# Substitutions in a minibinder against a nucleotidyltransferase domain

The target was a polymerase beta nucleotidyltransferase domain-containing protein from Actinomycetes: MYRPLSELMSVSFGPVPVLTDALAGLEGVERAYIYGSWAARYNGEPGLPPADVDVLVVGAPDADAIFDLAEEASRRLRREVNVHRVSAAAWEARTDDPFLTSVRGRPLVRLNLDLEAQ

The starting binder had 92 residues: SEEEERRRREREEKIREAKKILLAIAAATGMDENFNPGELNRLTLRVLRELGLSEEDIRLFKRIFQRYGSEVKSAKDLVEIVLDEMIKAINQ

Folding the sequences together gives this model.
């Protein structure tokens, strides 16, 4: 009984708590956001239900660790979790990358990694 | 064995076909002008699965894409950086 209930709670939780918990335990992550269609729906913009969860990770985490995190999060959320890593320098430059400019100009959901670390 | 080599050739042929498909779609839709690595990743996974690559090969693609993803700024980059690395990996 306990194990099936635990799985139901994991599926019932949205991407925010699942990803916040997973990323808070990972070295090299400075900031993280959900972007794309999921974040747009979360902020009230109309559109199709999002099939995937797009995550932007600012920092220098290990790529294989991020791959493992994304695979586990995808399993728990039953939808693809796509993580794009960007350095703090690239994120702060603002004008050198049209994709990052687009991300900044559209809805974002910031993951509060500081509260999970406490 | 000859059977293992045939399977490896089939996997490589599928990946090379995926390269052609991805470049054609990117050209037709103007994807590189509004580049989004998440969108390109989703398209690539769909193409690889429709061509019949195994879930093991899908995971290999995802791992390689994660390692090089920050360098991918176009469909051409994905083909030349990620899919070519995938072909190398299956041929050892």
């Amino acid at each position: 009984m306990y194990r099936p209930l635990s799985e139901l709670m994991s599926v019932s939780f949205g991407p925010v708590p699942v990803l916040t918990d997973a990323l808070a335990g990972l070295e090299g992550v400075e900031r993280a956001y959900i972007y794309g269609s999921w974040a747009a729906r979360y902020n009230g913009e109309p559109g199709l239900p999002p099939a995937d969860v797009d995550v932007l990770v600012v920092g220098a985490p290990d790529a294989d660790a991020i791959f493992d995190l994304a695979e586990e999060a995808s399993r728990r959320l039953r939808r693809e979790v796509n993580v794009h890593r960007v350095s703090a320098a690239a994120w702060e430059a603002r004008t050198d990358d049209p994709f990052l400019t687009s991300v900044r100009g559209r809805p974002l959901v910031r993951l509060n990694l500081d509260l999970e670390a406490q | 064995s000859e059977e293992e080599e045939r399977r490896r050739r089939e996997r490589e042929e599928k990946i090379r076909e995926a390269k052609k498909i991805l470049l054609a779609i990117a050209a037709a839709t103007g994807m590189d002008e509004n580049f989004n690595p998440g969108e390109l990743n989703r398209l690539t996974l769909r193409v690889l699965r429709e061509l019949g690559l195994s879930e093991e090969d899908i995971r290999l693609f995802k791992r390689i894409f994660q390692r090089y993803g920050s360098e991918v700024k176009s469909a051409k980059d994905l083909v030349e950086i990620v899919l070519d690395e995938m072909i190398k990996a299956i041929n050892q």

The site on the target included a helix bearing Ala63, Ile66 and Phe67 among the acidic Asp64, Asp68 and Glu71, and a strand running from Asn82 to Arg85. Target Asp52, Asp54 and Glu80 added negative charge, while Pro98 and Phe99 offered nonpolar surface. The binder met this site mainly with its second and third helices.

All structures here were modeled, so every effect on binding is a prediction, not a measurement. Each design was compared with the baseline, the best design up to that point.

## p.Pro37Ala and p.Gln66Ala

Binder Pro37, in helix 2, lay against target His84 and Phe99. Binder Gln66, in helix 3, packed against target Ala63, Ile66 and Phe67 and hydrogen-bonded to Arg85 and the Val83 backbone. With alanine at both positions, computed binding went down sharply. Ala37 kept proline's partners, but Ala66 reached only target Phe67. That suggests position 66 mattered more, though the pair was not separated.

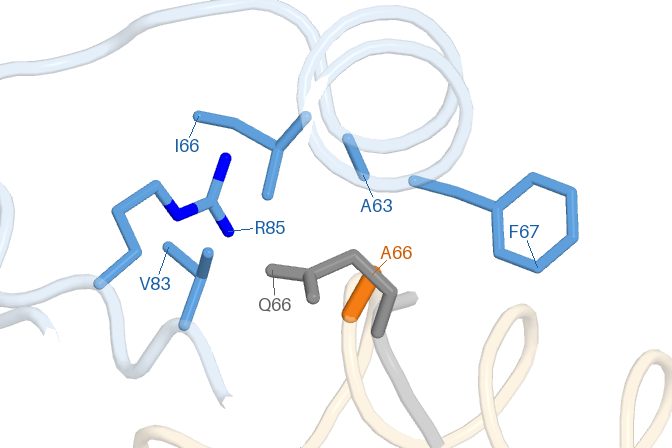
Binder p.Gln66Ala near target Ala63, Ile66, Phe67, Val83 and Arg85, with the old side chain gray, the new one orange and target residues blue. Dashes in these pictures mark polar contacts in a single prediction; some don't hold up in repeat predictions, and the text doesn't count them.

## p.Lys62Tyr

Binder Lys62, in helix 3, rested on target Phe67 and formed salt bridges with Glu71 and Glu80. Tyrosine sent computed binding far down. The ring packed against target Ile66 and Phe67, and the binder shifted. Extra nonpolar contact apparently could not replace the charge pairing.

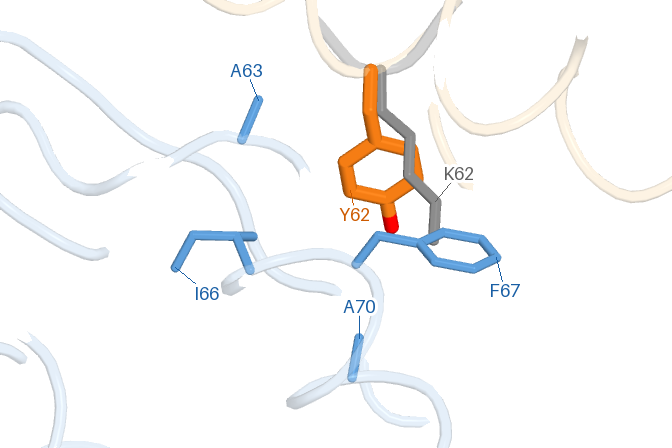
Binder p.Lys62Tyr near target Ile66 and Phe67, with the old binder laid onto the new pose.

## p.Asn41Ala and p.Ser70Met

Binder Asn41, in helix 2, hydrogen-bonded to target Asn82, while binder Ser70, in helix 3, only grazed target His84 and Arg85. Computed binding went down steeply. Ala41 held no lasting contact and Met70 merely brushed target His84. The binder moved, and its Arg67 lost a salt bridge to target Asp64. Either substitution could have been responsible.

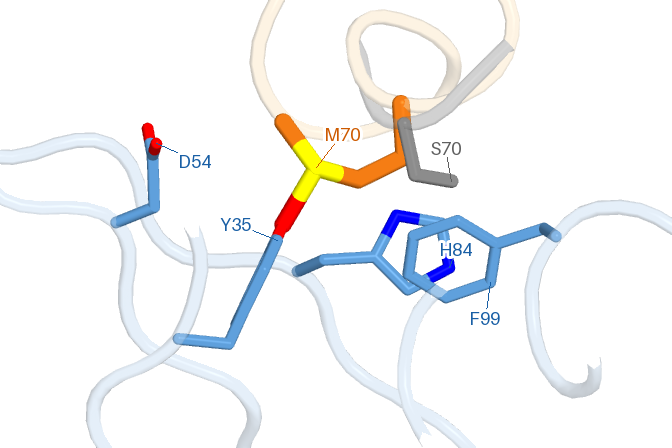
Binder p.Ser70Met near target Tyr35, Asp54, His84 and Phe99, with the old binder laid onto the new pose.

## p.Lys62Met

Methionine replaced the binder lysine that bridged target Glu71 and Glu80. The result was a large drop in computed binding. Met62 still lay on target Phe67, and binder Arg59 picked up target Glu71. Since methionine resembles lysine in length but is neutral, the missing charge was the likely cause.

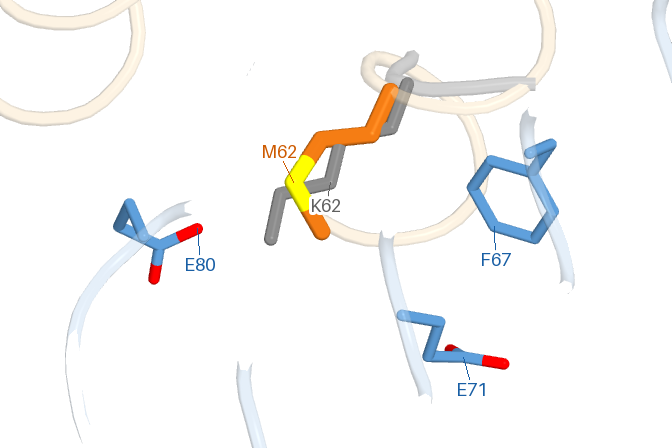
Binder p.Lys62Met beside target Phe67, Glu71 and Glu80.

## p.Lys62Gln and p.Gln66Met

This design altered both binder Lys62, with its salt bridges, and binder Gln66, with its hydrogen bonds to the target strand. Computed binding fell a long way. Gln62 retained only the packing on target Phe67. Met66 kept glutamine's nonpolar partners and added target Val83, but only its backbone still hydrogen-bonded, to target Arg85. Lost polar contacts at either position could explain the fall.

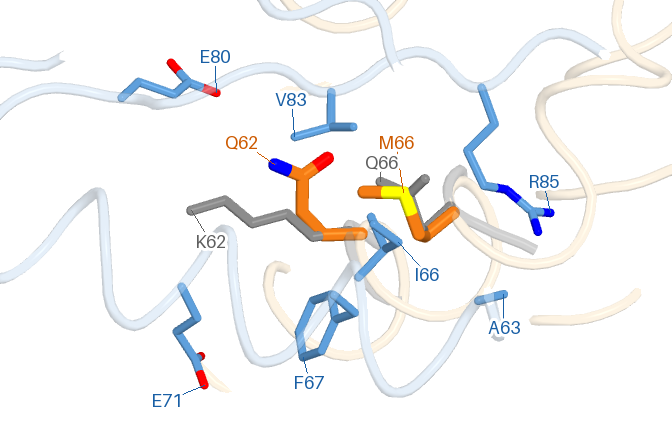
Binder p.Gln66Met and p.Lys62Gln among target Ile66, Phe67, Glu71, Glu80, Val83 and Arg85.

## p.Asn41Asp

Binder Asn41, the partner of target Asn82, became the similarly shaped but acidic aspartate. Computed binding went down greatly, and the binder could not be placed reliably. Repulsion from the acidic site is plausible, but there were no trustworthy contacts to support it.

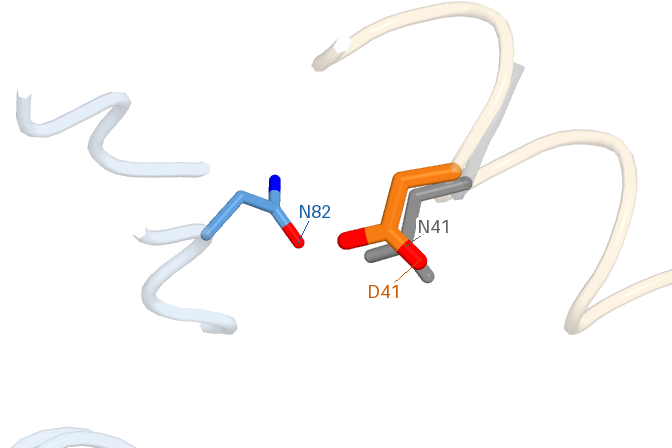
Binder p.Asn41Asp with target Asn82.

## p.Asn36Gln

Binder Asn36, in the loop before helix 2, leaned on target Phe99. Lengthening it to glutamine left computed binding essentially level. Gln36 made the same contact, so either amide seemed to serve, and asparagine stayed.

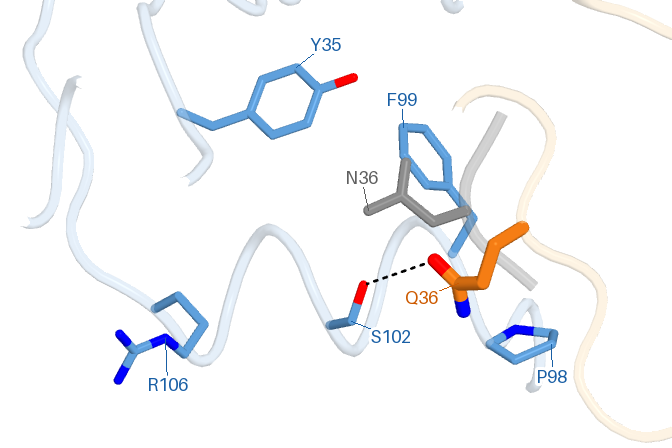
Binder p.Asn36Gln near target Tyr35, Pro98 and Phe99.

## p.Leu45Ile and p.Gln66Glu

Binder Leu45, in helix 2, scarcely reached target Glu80, whereas binder Gln66 both packed and hydrogen-bonded. This pair brought computed binding down heavily. Ile45 had no stable partner. Glu66 gained a salt bridge to target Arg85 but lost the bond to the Val83 backbone, and binder Lys62 let go of target Glu71. Glutamate lacks glutamine's side-chain hydrogen-bond donor, which may have mattered, although isoleucine could share the blame.

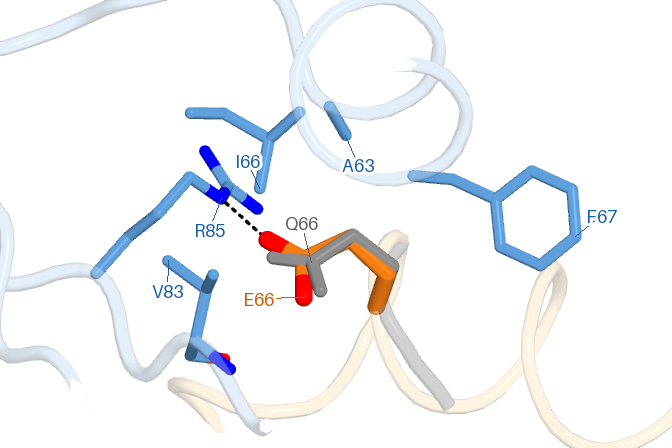
Binder p.Gln66Glu near target Ala63, Ile66, Phe67, Val83 and Arg85.

## p.Arg67Gln

Binder Arg67, in helix 3, formed a salt bridge with target Asp64. With glutamine there, computed binding dropped substantially. Gln67 only skimmed target Ala63, Asp64 and Arg85, suggesting that the position needed a long, positive side chain.

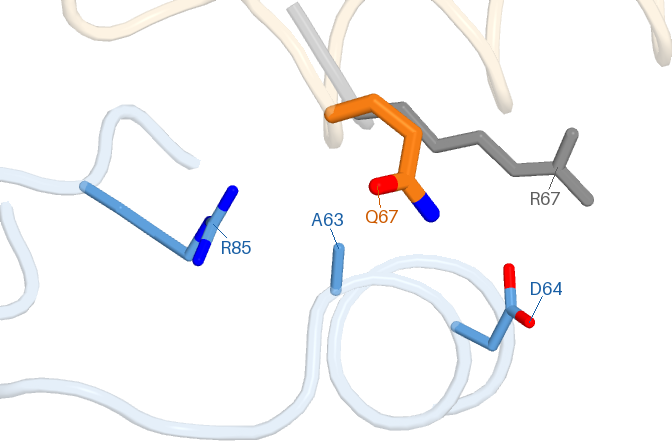
Binder p.Arg67Gln near target Ala63, Asp64 and Arg85.

## p.Leu45Phe and p.Arg63Ala

Binder Leu45 sat at the fringe of target Glu80, and binder Arg63, in helix 3, paired with target Asp64 while lying on Phe67. Computed binding went far down, and no dependable pose emerged. Removing arginine's charge and packing may have hurt, but so may the bulky phenylalanine.

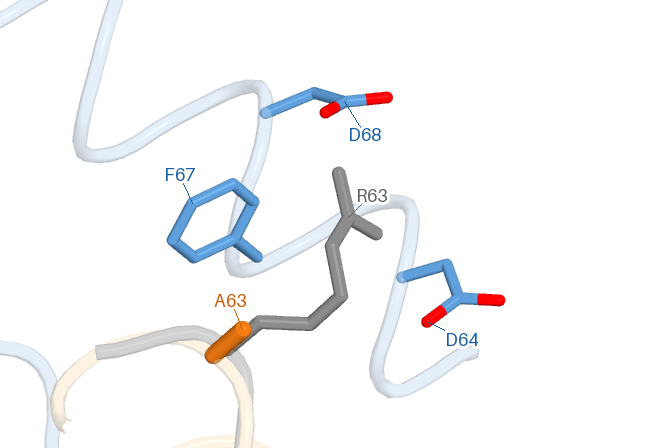
Binder p.Arg63Ala with target Asp64, Phe67 and Asp68.

## p.Asn41Arg and p.Arg63Leu

These substitutions replaced binder Asn41, bonded to target Asn82, and binder Arg63, which touched target Asp64 and Phe67. A steep decline in computed binding followed, with the binder's placement uncertain. Leucine cannot form a salt bridge and arginine is much larger than asparagine, but their effects could not be told apart.

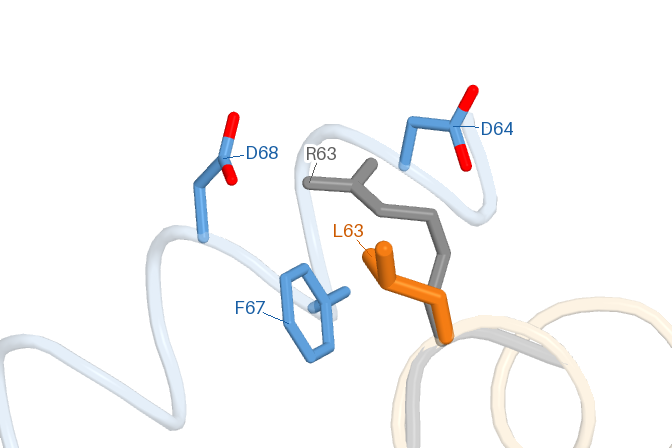
Binder p.Arg63Leu with target Asp64, Phe67 and Asp68, the variant laid onto the baseline's pose.

## p.Gly38Lys and p.Lys62Arg

Binder Gly38, in helix 2, had no persistent contact, while binder Lys62 bridged target Glu71 and Glu80. Computed binding went down, though less severely than in the preceding design. Lys38 paired with target Asp52 and Asp54, while binder Arg42 lost Asp54, so the two may have competed. Arg62 kept target Phe67 but neither salt bridge, hinting that lysine's shape mattered as well as its charge.

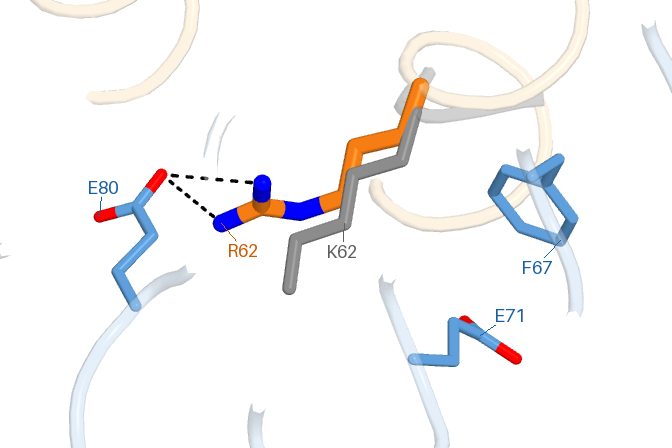
Binder p.Lys62Arg beside target Phe67, Glu71 and Glu80.

## p.Arg42Lys and p.Leu45Lys

In helix 2, binder Arg42 formed salt bridges with target Asp52 and Asp54, and binder Leu45 hardly touched target Glu80. With lysine at both, computed binding went up, and this design became the baseline. Lys42 held target Asp52, and Lys45 formed a salt bridge with Glu80. Binder Ser70 now packed against target Arg85 and bonded to its backbone, while binder Asn41 released target Asn82. Matching a lysine to the glutamate is an appealing explanation, but neither substitution was tested alone.

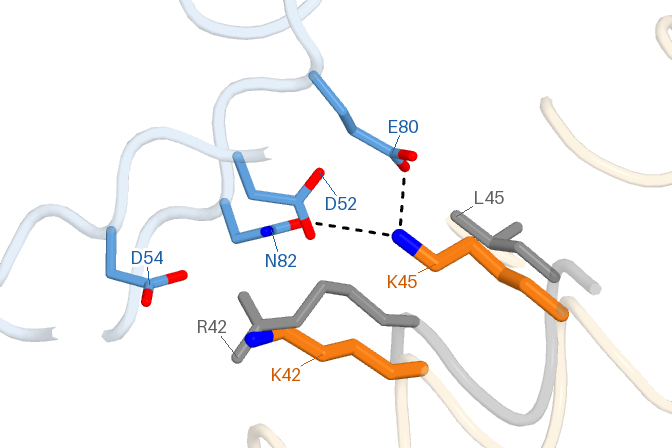
Binder p.Arg42Lys and p.Leu45Lys near target Asp52, Asp54, Glu80 and Asn82.

## p.Gly38Pro

Binder Gly38, which had no regular target partner, became proline. Computed binding rose, and the substitution joined both lysines in the baseline. Pro38 packed against target His84 and Phe99, although binder Lys73 lost its salt bridge to target Asp97. The ring probably supplied surface that glycine lacked, and may have stiffened the start of helix 2.

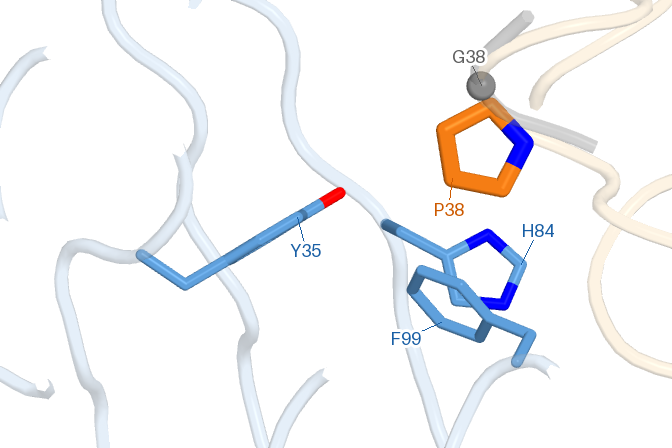
Binder p.Gly38Pro near target Tyr35, His84 and Phe99.

## p.Phe35Tyr

Binder Phe35, in the loop before helix 2, made glancing contact with target Pro98 and Phe99. Tyrosine made no appreciable difference to computed binding and was not kept. Its contacts were equally faint, so the added hydroxyl apparently found no partner.

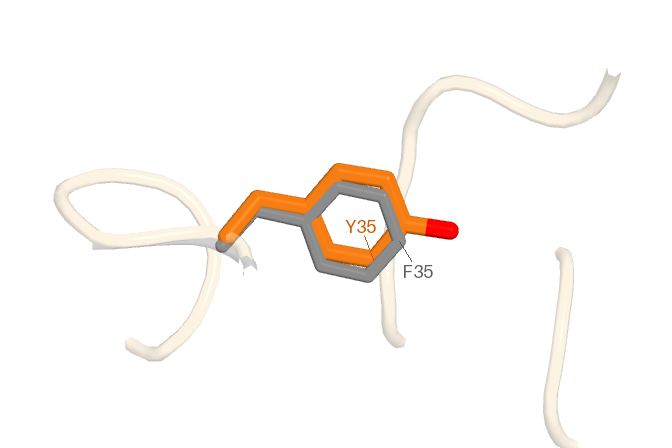
Binder p.Phe35Tyr, with no target residue close enough to be drawn.

## p.Arg67Asp

In the baseline, binder Arg67 packed against target Ala63 and paired with Asp64. Reversing its charge drove computed binding sharply down. Asp67 made no sustained contact, and binder Gln66 stopped packing against target Ala63 and Ile66. As with glutamine, the lost salt bridge probably hurt, here perhaps compounded by repulsion.

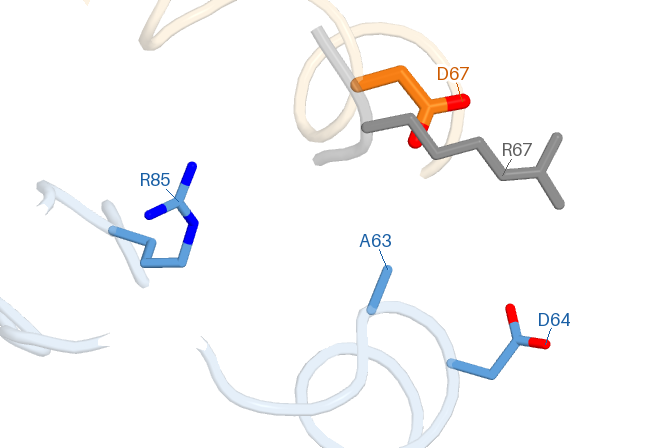
Binder p.Arg67Asp near target Ala63, Asp64 and Arg85.

## The resulting binder

The best design carried p.Gly38Pro, p.Arg42Lys and p.Leu45Lys: SEEEERRRREREEKIREAKKILLAIAAATGMDENFNPPELNKLTKRVLRELGLSEEDIRLFKRIFQRYGSEVKSAKDLVEIVLDEMIKAINQ

Its computed binding was far above the start's, and its interface was modeled with confidence. In this model, binder Lys42 paired with target Asp54, and binder Lys45 engaged both target Glu80 and Asn82.

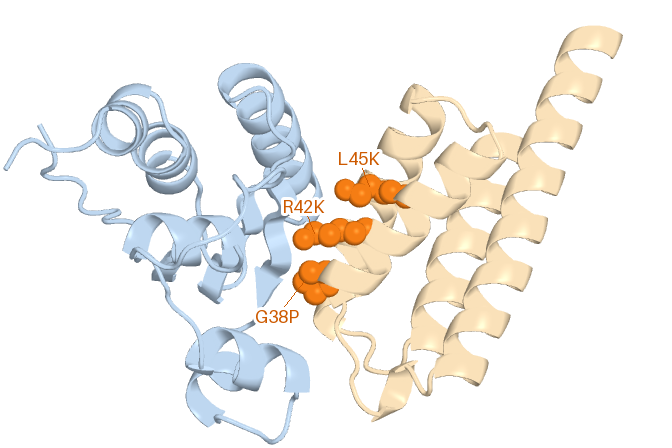
The final complex, with the target pale blue, the binder pale orange and the side chains that differ from the start as orange spheres.

## What the target wants from a binder

The predictions favor positive side chains facing the target's acids. On binder helix 3, that means Lys62 for target Glu71 and Glu80, Arg67 for Asp64 and, less certainly, Arg63 for Asp64 and Asp68. On helix 2, lysines at 42 and 45 were favored as a pair.

Binder position 66 appears to suit glutamine, which packs against the target helix while hydrogen-bonding to the strand, though it was never changed alone. Compact prolines at binder 37 and 38 cover target His84 and Phe99, with direct evidence for Pro38. Binder positions 35 and 36 tolerated conservative substitutions.

The predictions argue against removing the charge at binder 62 or 67 and against aspartate at 41 or 67. They also caution against valuing a new salt bridge in isolation, since several designs gained one, lost established contacts and went down in computed binding.